# Side-chain requirements of a nanobody interface with NirD

NirD is the small subunit of nitrite reductase, here from Gammaproteobacteria. The starting nanobody is modelled against a strand near its C-terminus and the adjoining loops, where polar side chains lie beside hydrophobic ones. All structures and binding effects described here are computational predictions, with no experimental measurement behind them.

Target sequence: MSQLAYALENQPEIQQQPVLLCQQQDLVPYSGVAARFAEHAIALFYLPGKEVELYGVSHIDPASGAPVMAHGLLGESKGAFYIAAPLHKQQYQLSDGQCLSDSTLKLQVFNVQLQHGQVWLLPPME

Starting nanobody: QVQLQESGGGSVQAGGSLRLSCVASGSGFTVIAMDWYRQAPGKQRELVAGITNNGRIKYGDFVKGRFTISRDNAKNTVYLQMDSLKPEDTAVYYCAARVLTDDIRVEDYWGHGTQVTVSS

The predicted pose of the binder on its target:
Amino acid sequence: MSQLAYALENQPEIQQQPVLLCQQQDLVPYSGVAARFAEHAIALFYLPGKEVELYGVSHIDPASGAPVMAHGLLGESKGAFYIAAPLHKQQYQLSDGQCLSDSTLKLQVFNVQLQHGQVWLLPPME
Amino acid sequence: QVQLQESGGGSVQAGGSLRLSCVASGSGFTVIAMDWYRQAPGKQRELVAGITNNGRIKYGDFVKGRFTISRDNAKNTVYLQMDSLKPEDTAVYYCAARVLTDDIRVEDYWGHGTQVTVSS
């Protein structure tokens, strides 16, 4: 039994199967698209041609509590991508959600995967 | 079916370096995460490093900046660069992969392991 199966067993209200969020055609290159599944509001960022082509983060900005992240400004520095929140301009790294200027703020990151023209939300990893 | 093949293990003196590789082969899946674990005789298996399809990286606490995980998505290959090796790093190192199958199932696979031996 893998470490991941153990981690899922210990998490309340754990998603156990991949969930279809949308089609690839619903995405806008280099811009955010908001999706909802259950209690989650997810901002999707589609970056065709990059090493990582799809990111999913919480649509809720942890600094303001507002559902705005899909409307944020996308930036790149040294191959890393980040999103600047519209209201307080906090910048979050898309790969891990870390705020660049405030170590106490972290944007929730979701496991999303583009496969066969479909965008899937995967069960949480650790 | 997914097959994982580790390579790059061997013997080295303390302070030396090794580079491990793991190739995921087969069809009908996308690799969504790859991890390195290790197990020394008489000890529990422990996470060394992991990397996800979204580029998130994690390391075990004992690594302390000595090891670096990386991947080549085009080759379904993950690498572990191990520097400043200590005798305590002697173990069998296992590659593990989480995949998303074409049937939209999440599955875990393990390699056979490669021996790393660090002598004083």

Numbering is sequential along each chain, without an antibody scheme.

## 1. R56H+D108K

R56H+D108K is predicted to stabilize the complex relative to the start and becomes the running best. In CDR2, R56 lay near the target's similarly charged K106, whereas H56 rests against target M125. In CDR3, D108 had no steady partner, whereas K108 lies against target Q15 and pairs backbone to backbone with E13. The pose shifts, and binder N54 gains hydrogen bonds to the target backbone at L54 and V112. Relief of repulsion may contribute, although neither substitution is tested alone.

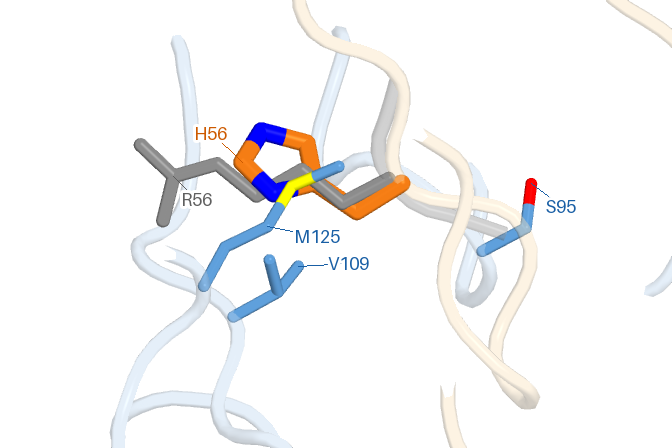
R56H near target S95, V109 and M125, with the old binder laid onto the new pose, the old side chain gray, the new orange and target residues blue. Only one of the repeated predictions is pictured each time, with dashes for its possible hydrogen bonds; only those that persist from model to model count as bonds in the text.

## 2. E107Q+Y109G

E107Q+Y109G leaves predicted stability about unchanged and is not kept. In CDR3, E107 touched target P12 and I14, and Y109 touched P12; neither replacement holds a steady contact. Those interactions may be dispensable, or offset as the pose shifts and binder L100 reaches target W120.

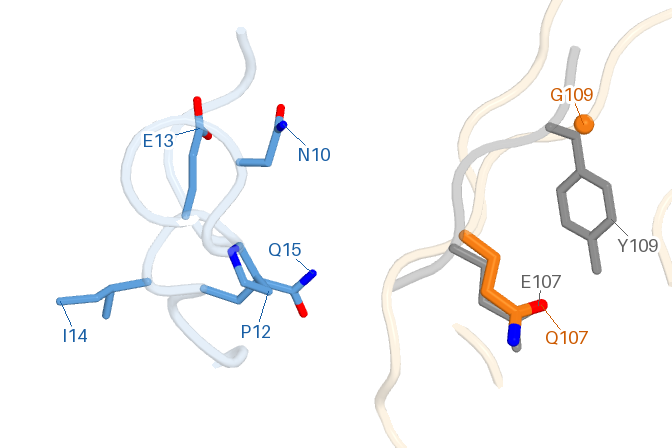
E107Q+Y109G beside target P12, E13 and I14.

## 3. N54E+R98N

N54E+R98N is predicted to destabilize the complex greatly and is discarded. N54 in CDR2 hydrogen-bonded to the target backbone at L54 and V112, as R98 in CDR3 did at P124. The variant cannot be placed reliably, so any explanation is tentative: glutamate lacks asparagine's side-chain donor, and asparagine lacks arginine's reach.

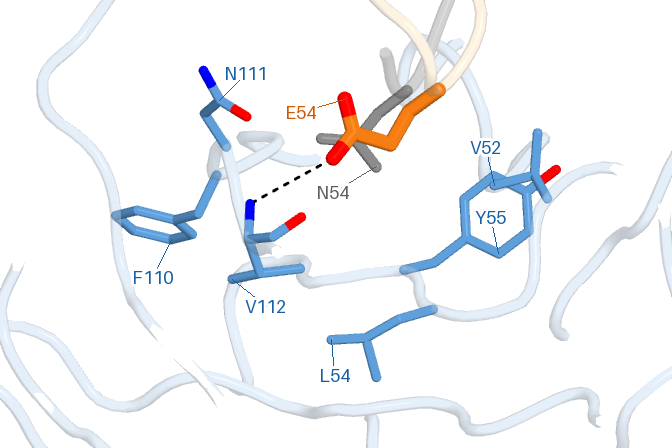
N54E with target L54, N111 and V112.

## 4. D35S+T52V+H56N

D35S+T52V+H56N becomes the running best, as it is predicted to stabilize the complex. In CDR2, V52 keeps threonine's contact with target M125, while position 56 leaves M125 for the target's S95 and D96. Binder N54 also moves, meeting target Y55 and bonding to the S95 backbone. In CDR1, D35 only grazed M125, and S35 has no steady partner. A small amide may suit the polar S95 loop, but its contribution is not isolated.

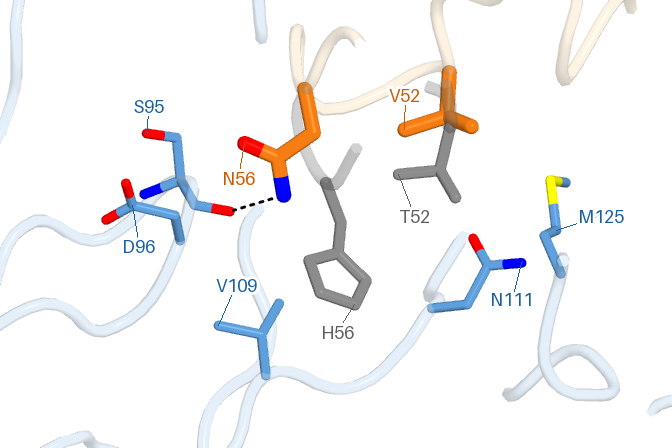
T52V+H56N near target S95, D96 and M125.

## 5. D102Q+I104L

The CDR3 pair D102Q+I104L is predicted to destabilize the complex severely and is dropped. Q102 loses aspartate's hydrogen bond to target H116. L104 still meets target W120 but no longer P18, and binder L100 loses W120. Removing a charge and moving a branch point may together disturb the fit of this loop.

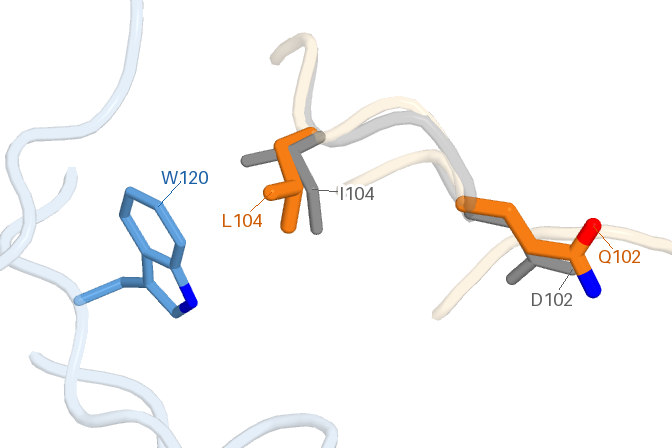
D102Q+I104L with target W120, the old binder laid onto the new pose.

## 6. N53T+N54L+V106Y

A large destabilization is predicted for N53T+N54L+V106Y, so the running best stands. In CDR2, N53 hydrogen-bonded to target Q113 and the V112 backbone, and N54 to the S95 backbone. Threonine merely brushes target V52, while leucine lies against target V52 and Y55. In CDR3, Y106 keeps valine's contacts with target P18 and P123, adding L122 and a bond to N111. The added contacts apparently cannot replace the asparagines' bonds.

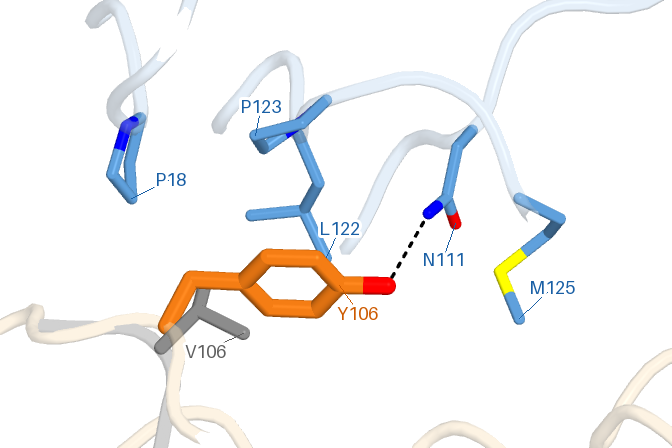
V106Y among target P18, N111, L122 and P123.

## 7. I32M+N54F+D102T

I32M+N54F+D102T is predicted to destabilize the complex sharply and is set aside. I32 in CDR1 lay against target Q113, L122 and M125, while binder N54 and D102 bonded to the target's S95 backbone and H116, respectively. Loss of those polar interactions is a plausible cause, but no dependable pose emerges to show it.

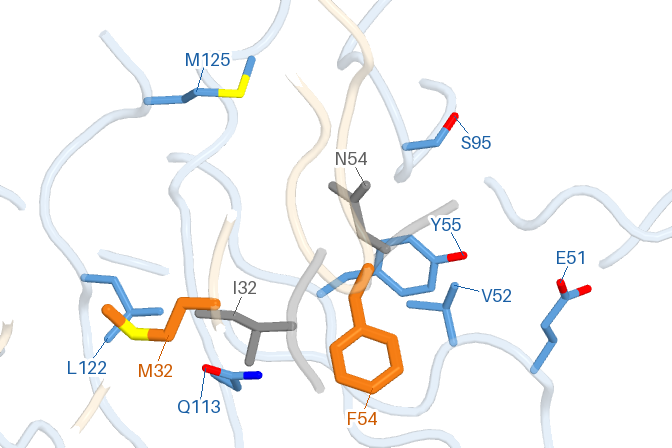
I32M+N54F with target Y55, S95, Q113 and L122.

## 8. R98Y+D102E

With R98Y+D102E, the complex is predicted to be about as stable as before, and the running best is retained. In CDR3, Y98 preserves arginine's contact with target M125, adding Q15 and a bond to the E126 backbone. E102 keeps the bond to target H116, suggesting that either acid can serve. Losses elsewhere, including binder T30's bond to target Q115, may cancel the gains.

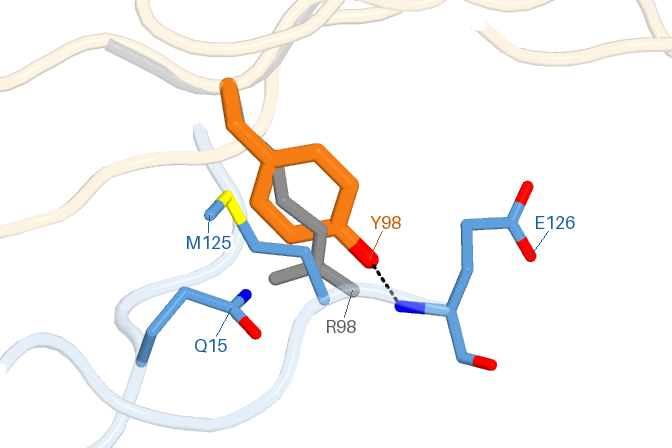
R98Y near target Q15, M125 and E126, the old binder laid onto the new pose.

## 9. I32T+N53D+R98F

I32T+N53D+R98F is predicted to destabilize the complex greatly and is not adopted. Binder I32 and R98 both touched target M125, and N53 bonded to target Q113 and the V112 backbone. The new pose is too uncertain to interpret. Aspartate's lack of an amide donor may matter, as may the other substitutions.

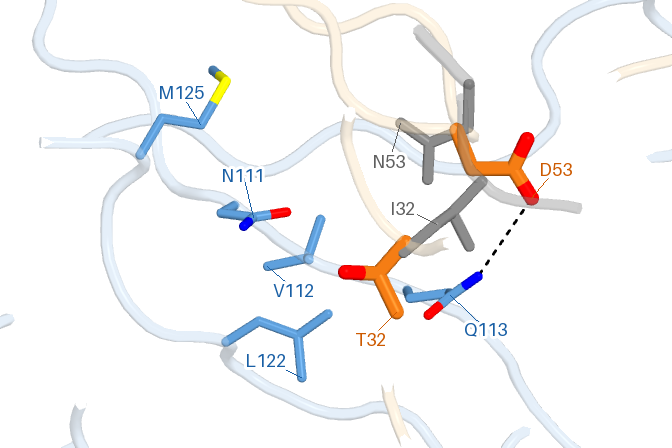
I32T+N53D with target V112, Q113, L122 and M125.

## 10. I32V+V52T

I32V+V52T is predicted to stabilize the complex and is carried forward. The smaller V32 in CDR1 retains target Q113 and L122 but releases M125. The restored T52 in CDR2 touches target N111 as well as M125. Binder N53 and N54 both gain hydrogen bonds to N111, and N54 trades the target's S95 backbone for that of L54. Together, the substitutions may seat CDR2 better against this polar surface.

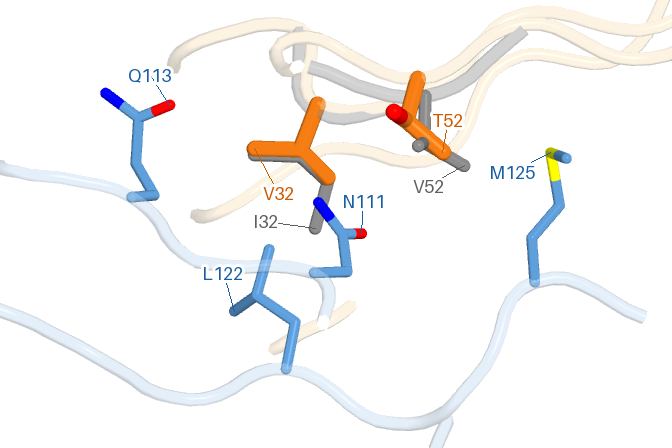
I32V+V52T near target N111, Q113, L122 and M125, the old binder laid onto the new pose.

## 11. T30N+I104D

Destabilization is predicted for T30N+I104D, which is not kept. In CDR1, N30 loses threonine's hydrogen bond to target Q115. In CDR3, D104 bonds to Q115 and retains target W120 but gives up P18. Placing a carboxylate against this hydrophobic patch may cost more than the new bond returns.

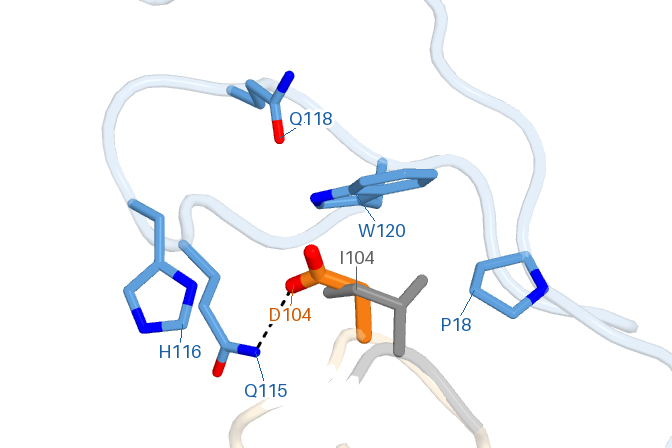
I104D beside target P18, Q115 and W120.

## 12. T52Y+L100F

T52Y+L100F is predicted to destabilize the complex, leaving the running best in place. In CDR3, F100 keeps leucine's contacts with target Q113, Q115, W120 and L122 and adds P18. In CDR2, Y52 retains target M125 but loses N111, while binder N54 loses its bonds to target L54, N111 and V112. The added aromatic bulk may displace CDR2.

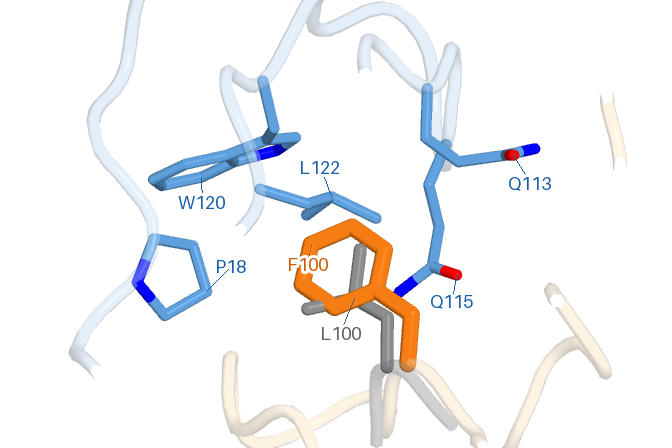
L100F among target P18, Q113, Q115, W120 and L122.

## 13. R98N+V106W

The CDR3 pair R98N+V106W is predicted to destabilize the complex and is discarded. R98 bonded to target Q15 and the backbone of P123 and P124, whereas N98, probably too short, has no steady partner. W106 adds target L122 but loses valine's backbone pairing with Q15. Either loss could account for the result.

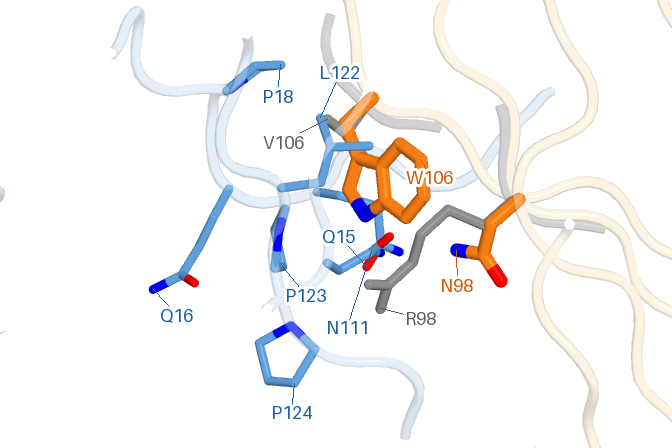
R98N+V106W near target Q15, L122, P123 and P124.

## 14. K58R+R98Y

K58R+R98Y is predicted to destabilize the complex, so neither substitution is retained. In CDR2, K58 only skimmed the target's C-terminus, whereas R58 bonds to its M125 backbone. Y98 exchanges arginine's hydrogen bonds for contact with target Q15 and M125 and a bond to the E126 backbone. Binder N53 also loses its bonds to target N111 and V112, which may outweigh the gains.

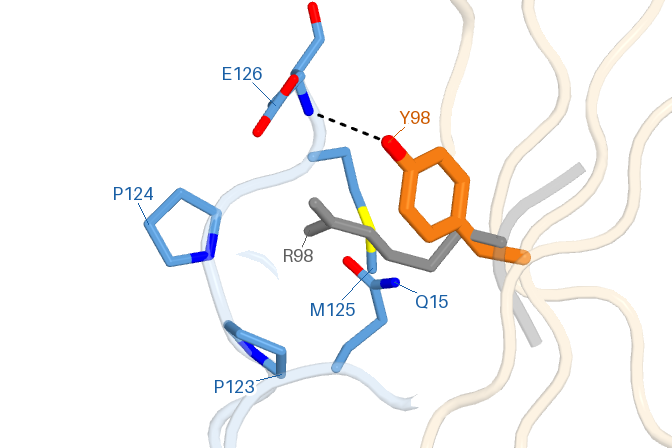
R98Y beside target Q15, P124, M125 and E126.

## 15. V32I+V106L

V32I+V106L is predicted to destabilize the complex severely and is dropped. I32 in CDR1 touches target Q113 and L122, as valine did. L106 in CDR3 keeps target P18 and P123 but loses Q15, including the backbone pairing, and binder N53 loses its bonds to target N111 and V112. Slightly larger side chains may disrupt a close fit, although the contacts do not explain the size of the effect.

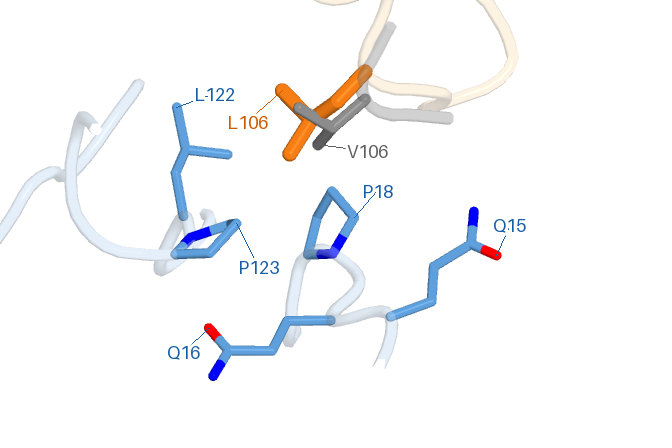
V106L near target Q15, P18 and P123.

## 16. D102Q+V106E+E107M

The complex is predicted to be destabilized by D102Q+V106E+E107M, all in CDR3, and the running best stands. Q102 still touches target H116, and M107 still touches P12 and I14. E106 preserves the backbone pairing with target Q15 but loses P18 and P123, suggesting that a charged side chain suits these prolines poorly.

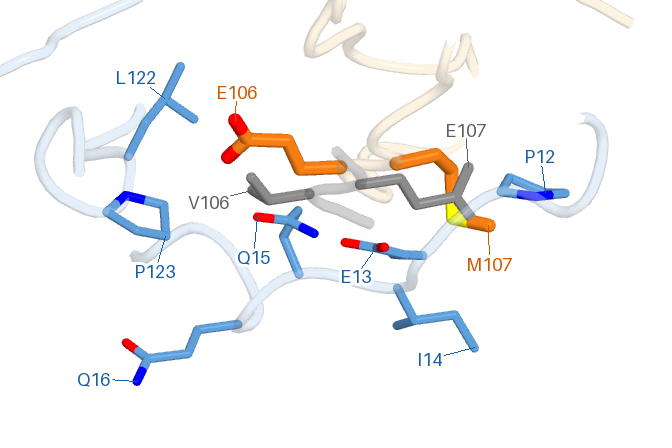
V106E+E107M with target P12, I14, Q15 and P123.

## The final design and what the target favors

The best design overall comes from trial 10. It carries I32V+D35S+R56N+D108K, with position 52 back at threonine, and is predicted to form a far more stable complex than the start, with a confidently modelled interface.

Final nanobody: QVQLQESGGGSVQAGGSLRLSCVASGSGFTVVAMSWYRQAPGKQRELVAGITNNGNIKYGDFVKGRFTISRDNAKNTVYLQMDSLKPEDTAVYYCAARVLTDDIRVEKYWGHGTQVTVSS

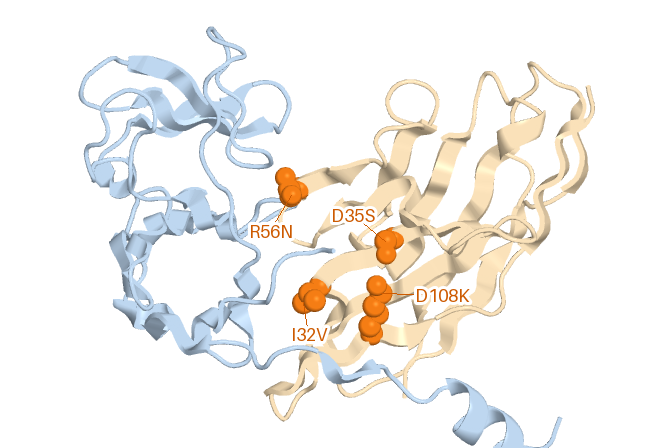
The whole final complex, with the target pale blue, the binder pale orange and side chains that differ from the start as orange spheres.

Because every trial combines substitutions, preferences at single positions remain inferences. In CDR2, the predictions favor small polar residues: T52, N53 and N54 around target N111 and V112, and a neutral N56 beside target S95. In CDR1, they favor T30 bonding to target Q115 and a compact V32 against Q113 and L122.

In CDR3, they favor aliphatic L100, I104 and V106 on the target patch formed by P18, W120, L122 and P123. R98 supplies a long hydrogen-bond donor toward the target's C-terminal backbone, an acid at 102 faces target H116, and the backbones of V106 and K108 pair with the target strand at Q15 and E13.

The predictions argue against replacing the binder's N53 or N54, placing acids at 104 or 106, and enlarging 32, 100 or 106. Extra surface contact appears to offer little when it costs the hydrogen bonds around target N111 and V112.